Client: What is the target?

Consultant: Subunit IIA of the PTS glucose transporter from Bacillota, a protein that relays phosphate during sugar uptake.

Client: Here is the target sequence: MFFRKKVNELEIFKCAQGDIVPIENVPDSVFADKLLGDGIAINPSDGEIISPIDGQVVMIQDSLHAIGIQSEDGIEILIHVGLDTVELKGEGFVKKVNINDRVNKGQPVVYFDKEMIEEKGYNTITMMIVVNDERISKLEKGDQLDKPLIKVQYK

And the starting binder, a 65-residue minibinder: MKELNEKEREIIKMGGFEDGDPGFFAWILLRRYLKTGNEKYRENFLKALKEAEKRLKEKEKEEKQ

Co-folded model of the target and the binder:
């Protein structure tokens, strides 16, 4: 065998510290039914959100609760902090990056005031979604925070 | 690719829904549909939009109590 073709694969790591929750168990059907894509959730133990991949920031919602990061090959990861937290209009969130910034895996991207947001009655469960993409051929999930939580194979 | 109806065009002009997660998802899904032409995105956009409308009606009902 003269050549092995490079497998197009993206390893996606944790975006937060906390407890892993299957996306199907998120108490909101727009996430649990995977309307934007498959993923995982984390019940966060603190308010720091880090980039799960090396990539580029391609979207930051005005309310700062959702950030899109795109890999070099164009696979998009959406990080969504909490349920209905768009309603906070940015209160309790601090942006650590700007749109178009290059980011490294583990780099802080958003901070949120977990205690204040939960006192206001919001669930801070955080979703990490691989946005649907026709190129994706396989998606595998892990269950250990110190290892890849999602592996994506794509054409 | 189907033409956008009036409601869909209005969502694009607004730049997204700020009134909850279903609205935010609808906005993303519609943009993906327009970019790719993949009908699955439009199907999921319609589901997200229907959920957003449902939750708005439920919120209005609770406020009247």
């Amino acid at each position: 065998m003269f050549f092995r073709k490079k497998v197009n694969e993206l390893e996606i790591f944790k975006c937060a510290q906390g407890d892993i929750v299957p996306i199907e168990n998120v108490p909101d059907s727009v996430f649990a039914d995977k309307l934007l894509g498959d993923g995982i959730a984390i019940n966060p133990s603190d308010g720091e959100i880090i980039s799960p991949i090396d990539g580029q920031v391609v979207m930051i919602q005005d309310s700062l609760h959702a950030i899109g990061i795109q890999s070099e090959d164009g696979i998009e990861i959406l990080i969504h902090v909490g349920l209905d937290t768009v309603e906070l209009k940015g209160e309790g969130f601090v942006k650590k990056v700007n749109i178009n910034d290059r980011v490294n895996k583990g780099q802080p991207v958003v901070y949120f005031d977990k205690e204040m947001i939960e006192e206001k009655g919001y669930n801070t469960i955080t979703m990490m979604i691989v946005v649907n993409d026709e190129r994706i051929s396989k998606l595998e999930k892990g269950d250990q925070l110190d290892k890849p939580l999602i592996k994506v194979q794509y054409k | 690719m189907k033409e956008l109806n009036e409601k869909e065009r209005e969502i694009i002009k607004m730049g997204g829904f700020e009134d909850g997660d279903p609205g935010f998802f609808a906005w993303i899904l519609l943009r993906r549909y327009l970019k790719t032409g993949n009908e699955k995105y439009r199907e999921n956009f319609l589901k997200a939009l229907k959920e957003a409308e449902k939750r708005l009606k439920e919120k209005e009902k609770e406020e009247k109590q």

Where does it sit?

Consultant: On a hydrophobic patch formed by the target's V30, F31, L35, L36 and L78, beside H80 and edged by acidic D28, E76 and D84. The binder's second helix lies across it, with the third alongside. All structures and binding effects here are computed estimates, untested by experiment. Each mutant is compared with the reference, the best design so far.

Client: My colleague expects F25Y to bind more poorly than the starting reference. Is that so?

Consultant: Yes, the prediction agrees. The binder's F25 rests against the target's V30, F31 and L36, whereas the mutant has no reliable pose. The added hydroxyl probably suits that greasy pocket poorly.

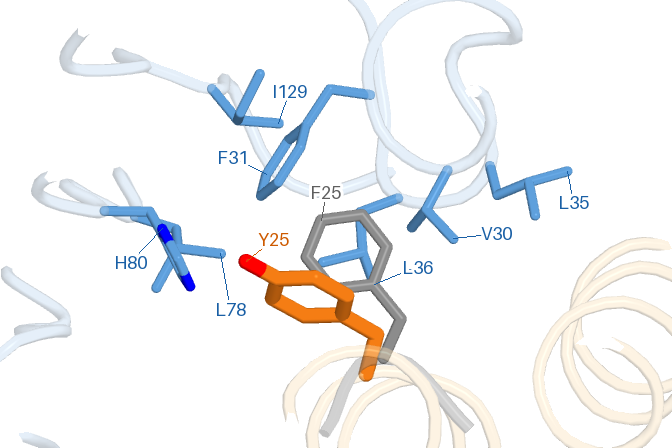
F25Y near target V30, F31, L35 and L36, with the old side chain gray, the new one orange and target residues blue. Each close-up shows one of several predicted models, with close polar atoms joined by dashes; the text counts only contacts that most of the models share.

Client: Does predicted binding rise after Y41K?

Consultant: No, it stays flat. In the third helix, Y41 touches target N132 and hydrogen-bonds to its backbone. Lysine instead bonds to the backbones of L36 and V131 and forms a salt bridge with D133, apparently an even trade.

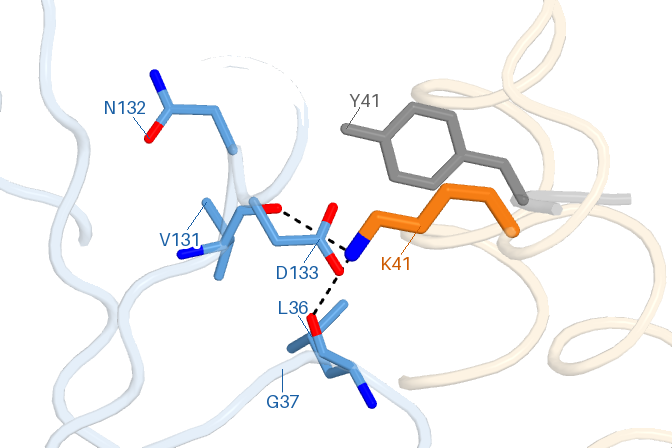
Y41K with target L36, V131, N132 and D133.

Client: Is D21F an upgrade or a downgrade?

Consultant: A predicted downgrade. The binder's D21 lies close to the like charges of target D28 and D84, but hydrogen-bonds to H80 and the D84 backbone. Phenylalanine yields no dependable pose, suggesting that a small polar group matters more than relieving repulsion.

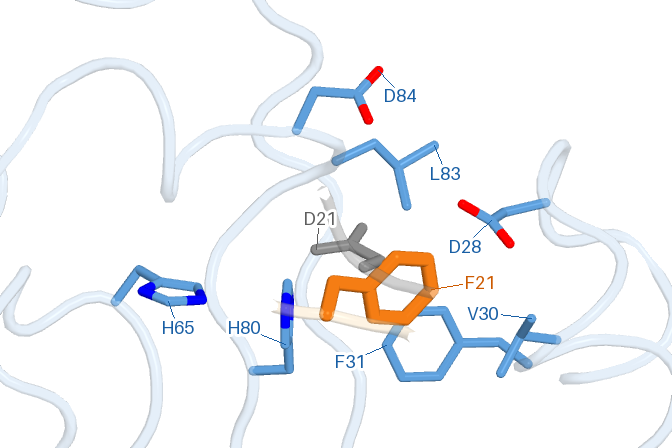
D21F with target D28, H80 and D84.

Client: Is my colleague right that F25L/R55F weakens binding?

Consultant: Yes, in the models, which cannot place this mutant confidently. Leucine reshapes the side chain facing target V30, F31 and L36, while phenylalanine cannot keep R55's salt bridge to D28. Either edit could be responsible.

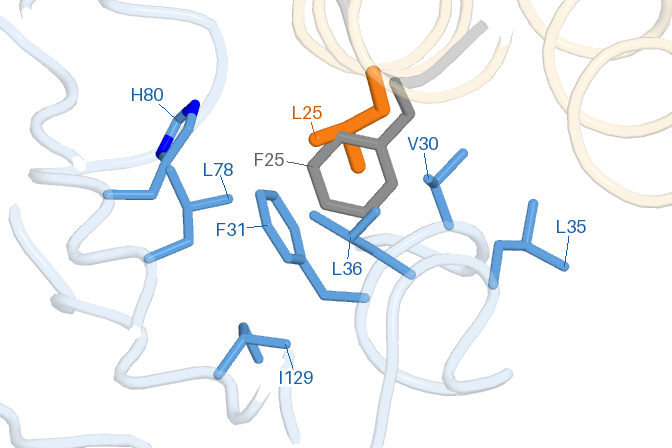
F25L with target V30, F31, L35 and L36.

Client: Tell me whether binding rises after Y41F.

Consultant: Yes, predicted binding rises greatly, and this becomes the reference. The ring gives up its hydrogen bond to the target's N132 backbone and packs against V131 and N132. Binder D21 also settles against D28, L83 and D84, losing its bond to H80. A plain ring may fit this edge better than a polar tip.

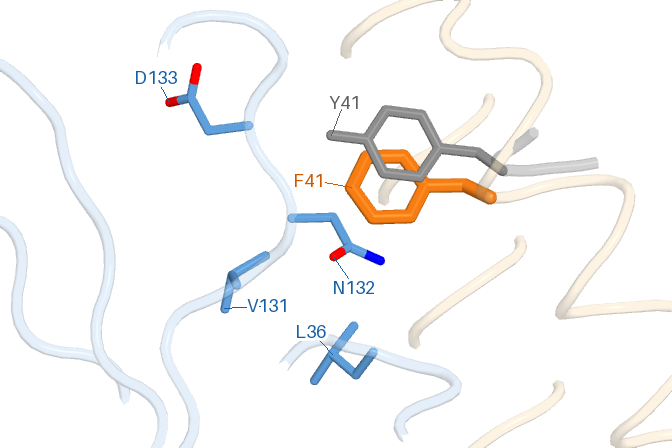
Y41F with target V131 and N132.

Client: Upgrade or downgrade for F17Q?

Consultant: Neither; a sideways move in the predictions. The binder's loop residue F17 lies on target D62, S63 and K89, while glutamine touches V86. This largely polar rim seems not to need a ring.

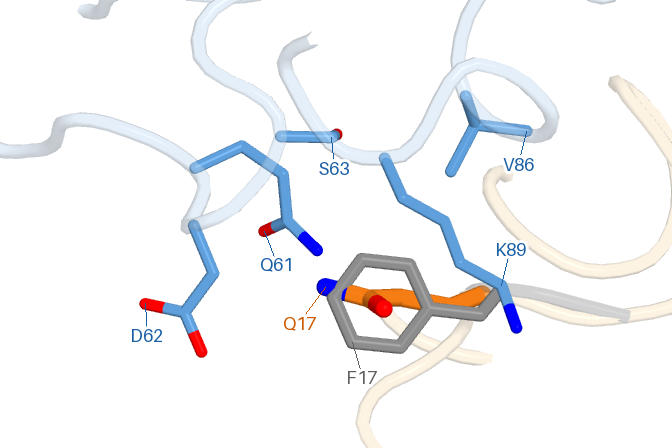
F17Q with target D62, S63, V86 and K89.

Client: Does F24M bind more poorly, as my colleague thinks?

Consultant: Yes, it is predicted to be far weaker. The binder's F24 nestles among target Q61, H65, A66, H80 and V86. Methionine loses H65 and V86, so a broad, flat ring probably fills this hollow better.

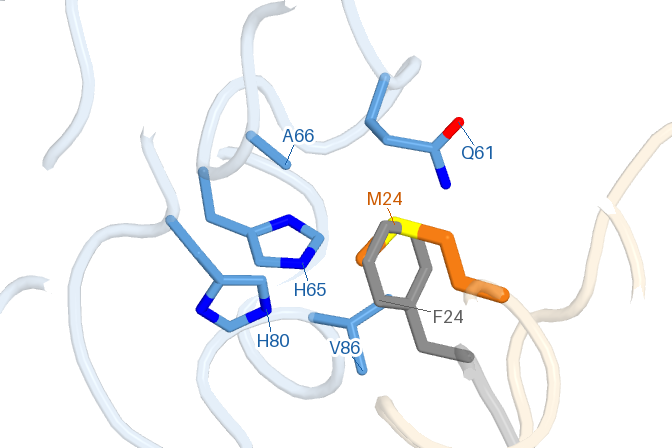
F24M with target Q61, H65, A66, H80 and V86.

Client: Does binding rise with G15Y?

Consultant: No, computed binding falls sharply. The backbone of binder G15 hydrogen-bonds to target Q61, whereas tyrosine makes no lasting contact. The loop may need a turn that glycine adopts most easily.

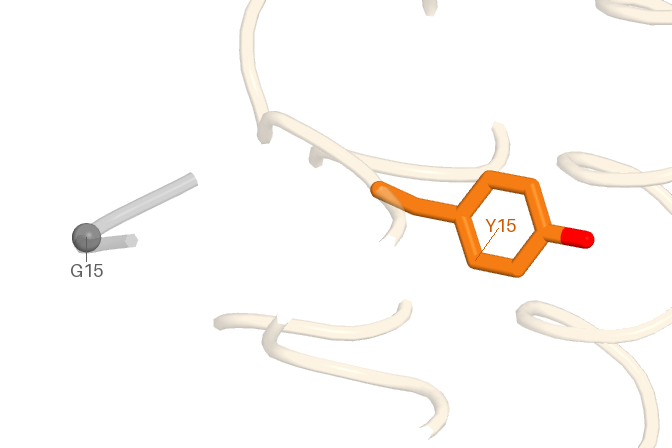
G15Y, with the old binder laid onto the new pose and no target residue close enough to draw.

Client: Which way does N38R go, upgrade or downgrade?

Consultant: A large predicted downgrade, with no trustworthy pose. N38, in the loop before the binder's third helix, touches target E134. Arginine might have paired with that acid, so the contacts don't explain the loss.

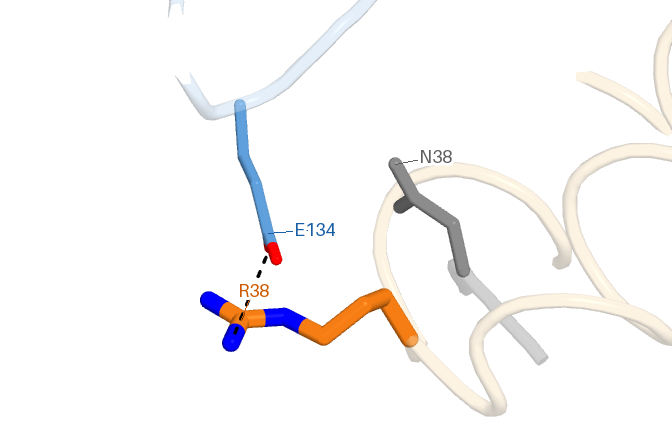
N38R with target E134.

Client: My colleague thinks G20H/P22H binds less well. Your opinion?

Consultant: The models agree, by a wide margin, and leave the pose uncertain. Binder G20 grazes target D84, V86 and E87, while P22 rests on V30 near the start of the second helix. Histidines could crowd the target or disturb this turn; their effects can't be separated.

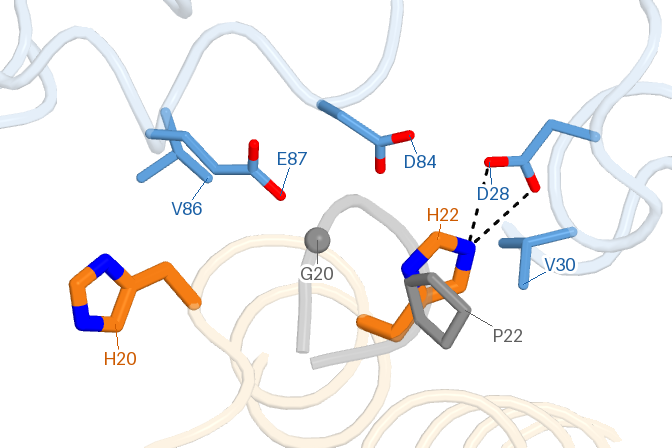
G20H/P22H with target D28, V30, D84, V86 and E87.

Client: Is there a rise in binding after W27H?

Consultant: No, the prediction is level. The binder's W27 leans on target Q61, and histidine has no persistent contact. That packing appears dispensable.

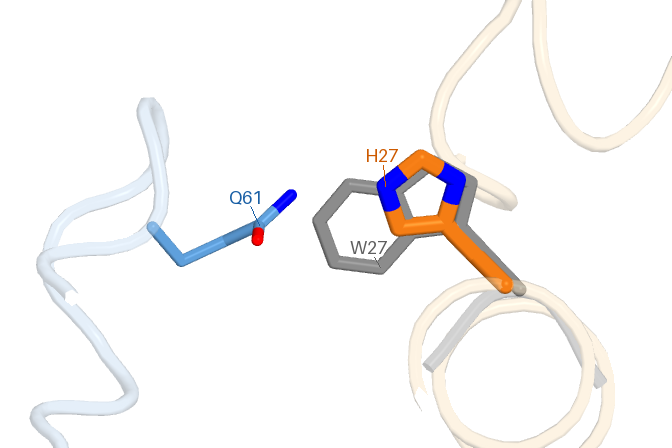
W27H with target Q61.

Client: Is R55K an upgrade or a downgrade?

Consultant: A steep downgrade in the models. The binder's R55 forms a salt bridge with target D28. Lysine keeps the charge, yet no convincing pose emerges, so arginine's reach and forked hydrogen-bonding tip may matter.

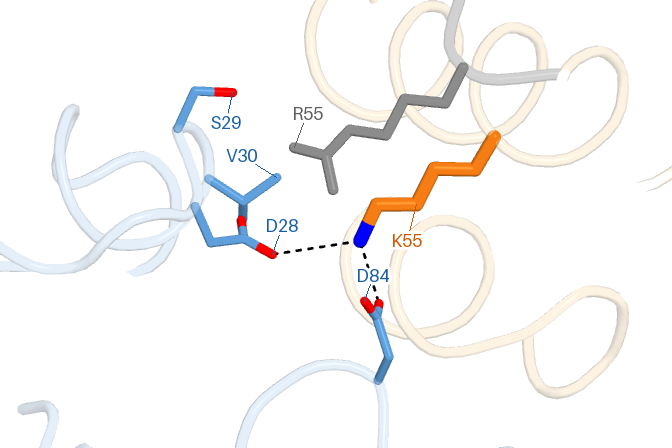
R55K with target D28, S29 and V30.

Client: Is it true, as my colleague believes, that R32K/R42Y binds more poorly?

Consultant: No, it is predicted to bind more strongly, and both edits enter the reference. K32 keeps the arginine's salt bridge to target E76 and adds packing against V131. Neither residue at binder position 42 holds a target contact. The lysine is a plausible cause, but neither edit is tried alone.

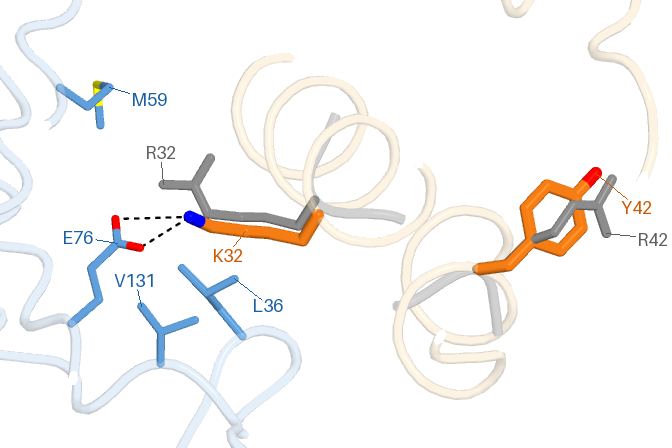
R32K/R42Y with target L36, E76 and V131.

Client: Does F25M raise binding?

Consultant: Yes, expected binding rises, making this the reference. Methionine touches the same target residues as phenylalanine: V30, F31, L35 and L36. Its flexible, nonpolar chain may mold to them better. Binder F17 also gains packing on D62, S63 and V86.

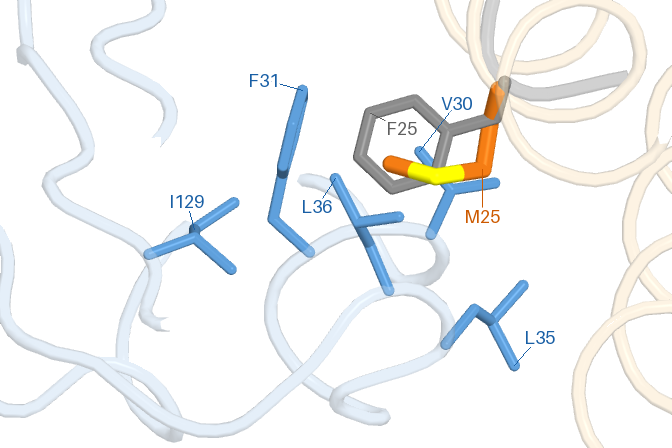
F25M with target V30, F31, L35 and L36.

Client: Would you call G23Y an upgrade or a downgrade?

Consultant: A downgrade, as modeled. Neither residue at this second-helix position has a stable target contact, but binder F17 loses its hold on S63, V86 and K89. The added bulk may displace the binder's own loop.

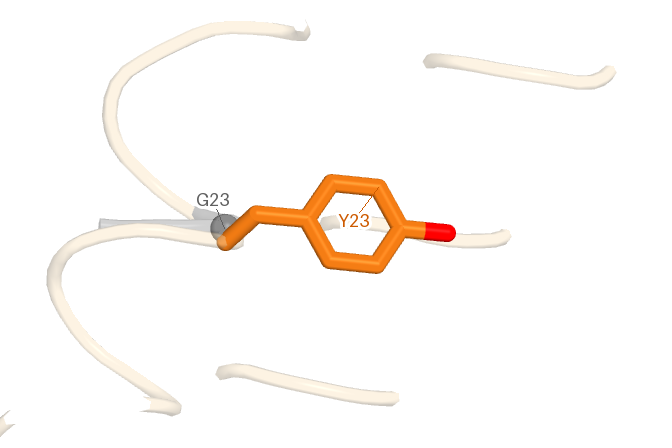
G23Y, with no target residue close enough to draw.

Client: My colleague expects weaker binding from L29F. Do you agree?

Consultant: Yes, it is predicted to be much weaker. The binder's L29 packs against target L35 and L36. Phenylalanine leaves the pose unresolved, perhaps because its rigid ring is too large there.

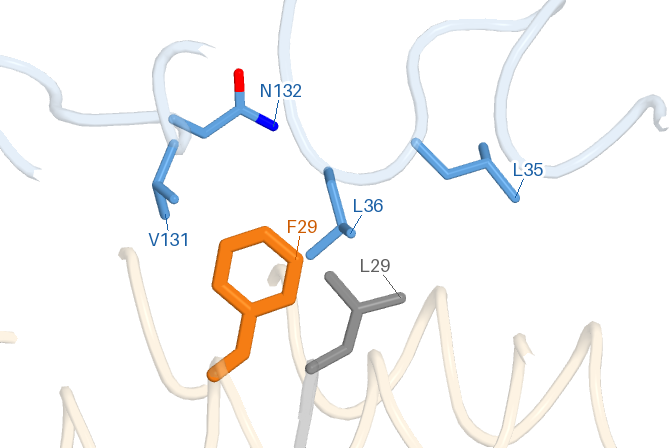
L29F with target L35 and L36.

Client: Does binding rise with F17Q on the current reference?

Consultant: No, it again stays flat in the predictions. Packing on target D62, S63, V86 and K89 gives way to a backbone hydrogen bond with K89. The reference keeps F17.

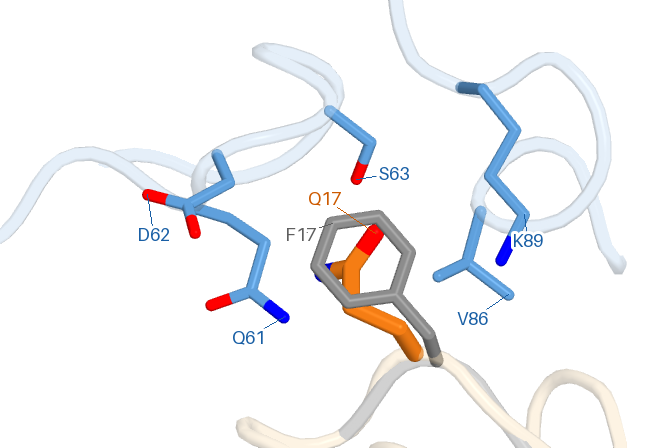
F17Q with target D62, S63, V86 and K89.

Client: Which design is best overall?

Consultant: F25M/R32K/Y41F/R42Y, with a confidently modeled interface and far better predicted binding than the start: MKELNEKEREIIKMGGFEDGDPGFMAWILLRKYLKTGNEKFYENFLKALKEAEKRLKEKEKEEKQ

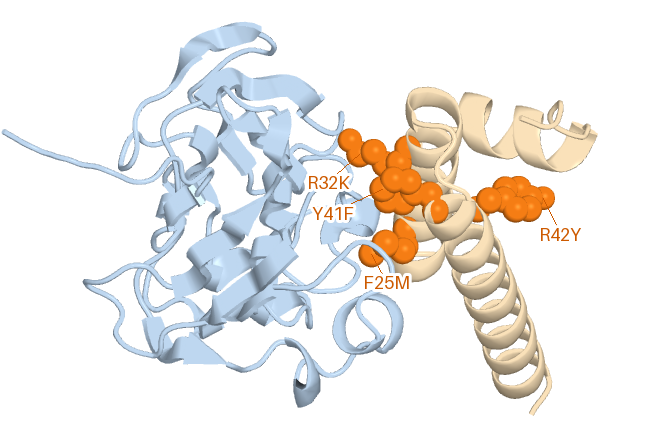
The final complex, with the target pale blue, the binder pale orange and side chains that differ from the start as orange spheres.

Client: So what does this target want from a binder?

Consultant: The predictions favor a closely fitted hydrophobic core: binder F24 beside target H65 and H80, flexible M25 on V30, F31, L35 and L36, and L29 on the same leucines. At the edge, they favor F41 against V131 and N132.

Around that core, they favor D21 near the target's D84 backbone, arginine at 55 for D28, and a positive residue facing E76, with K32 supported only alongside Y42. Binder positions 17 and 27 tolerate the polar replacements tried.

They argue against a hydroxyl at binder position 25, methionine at 24, rings at 21 or 29, lysine at 55 and arginine at 38. They also favor keeping G15, G23 and the G20/P22 pair free of added bulk.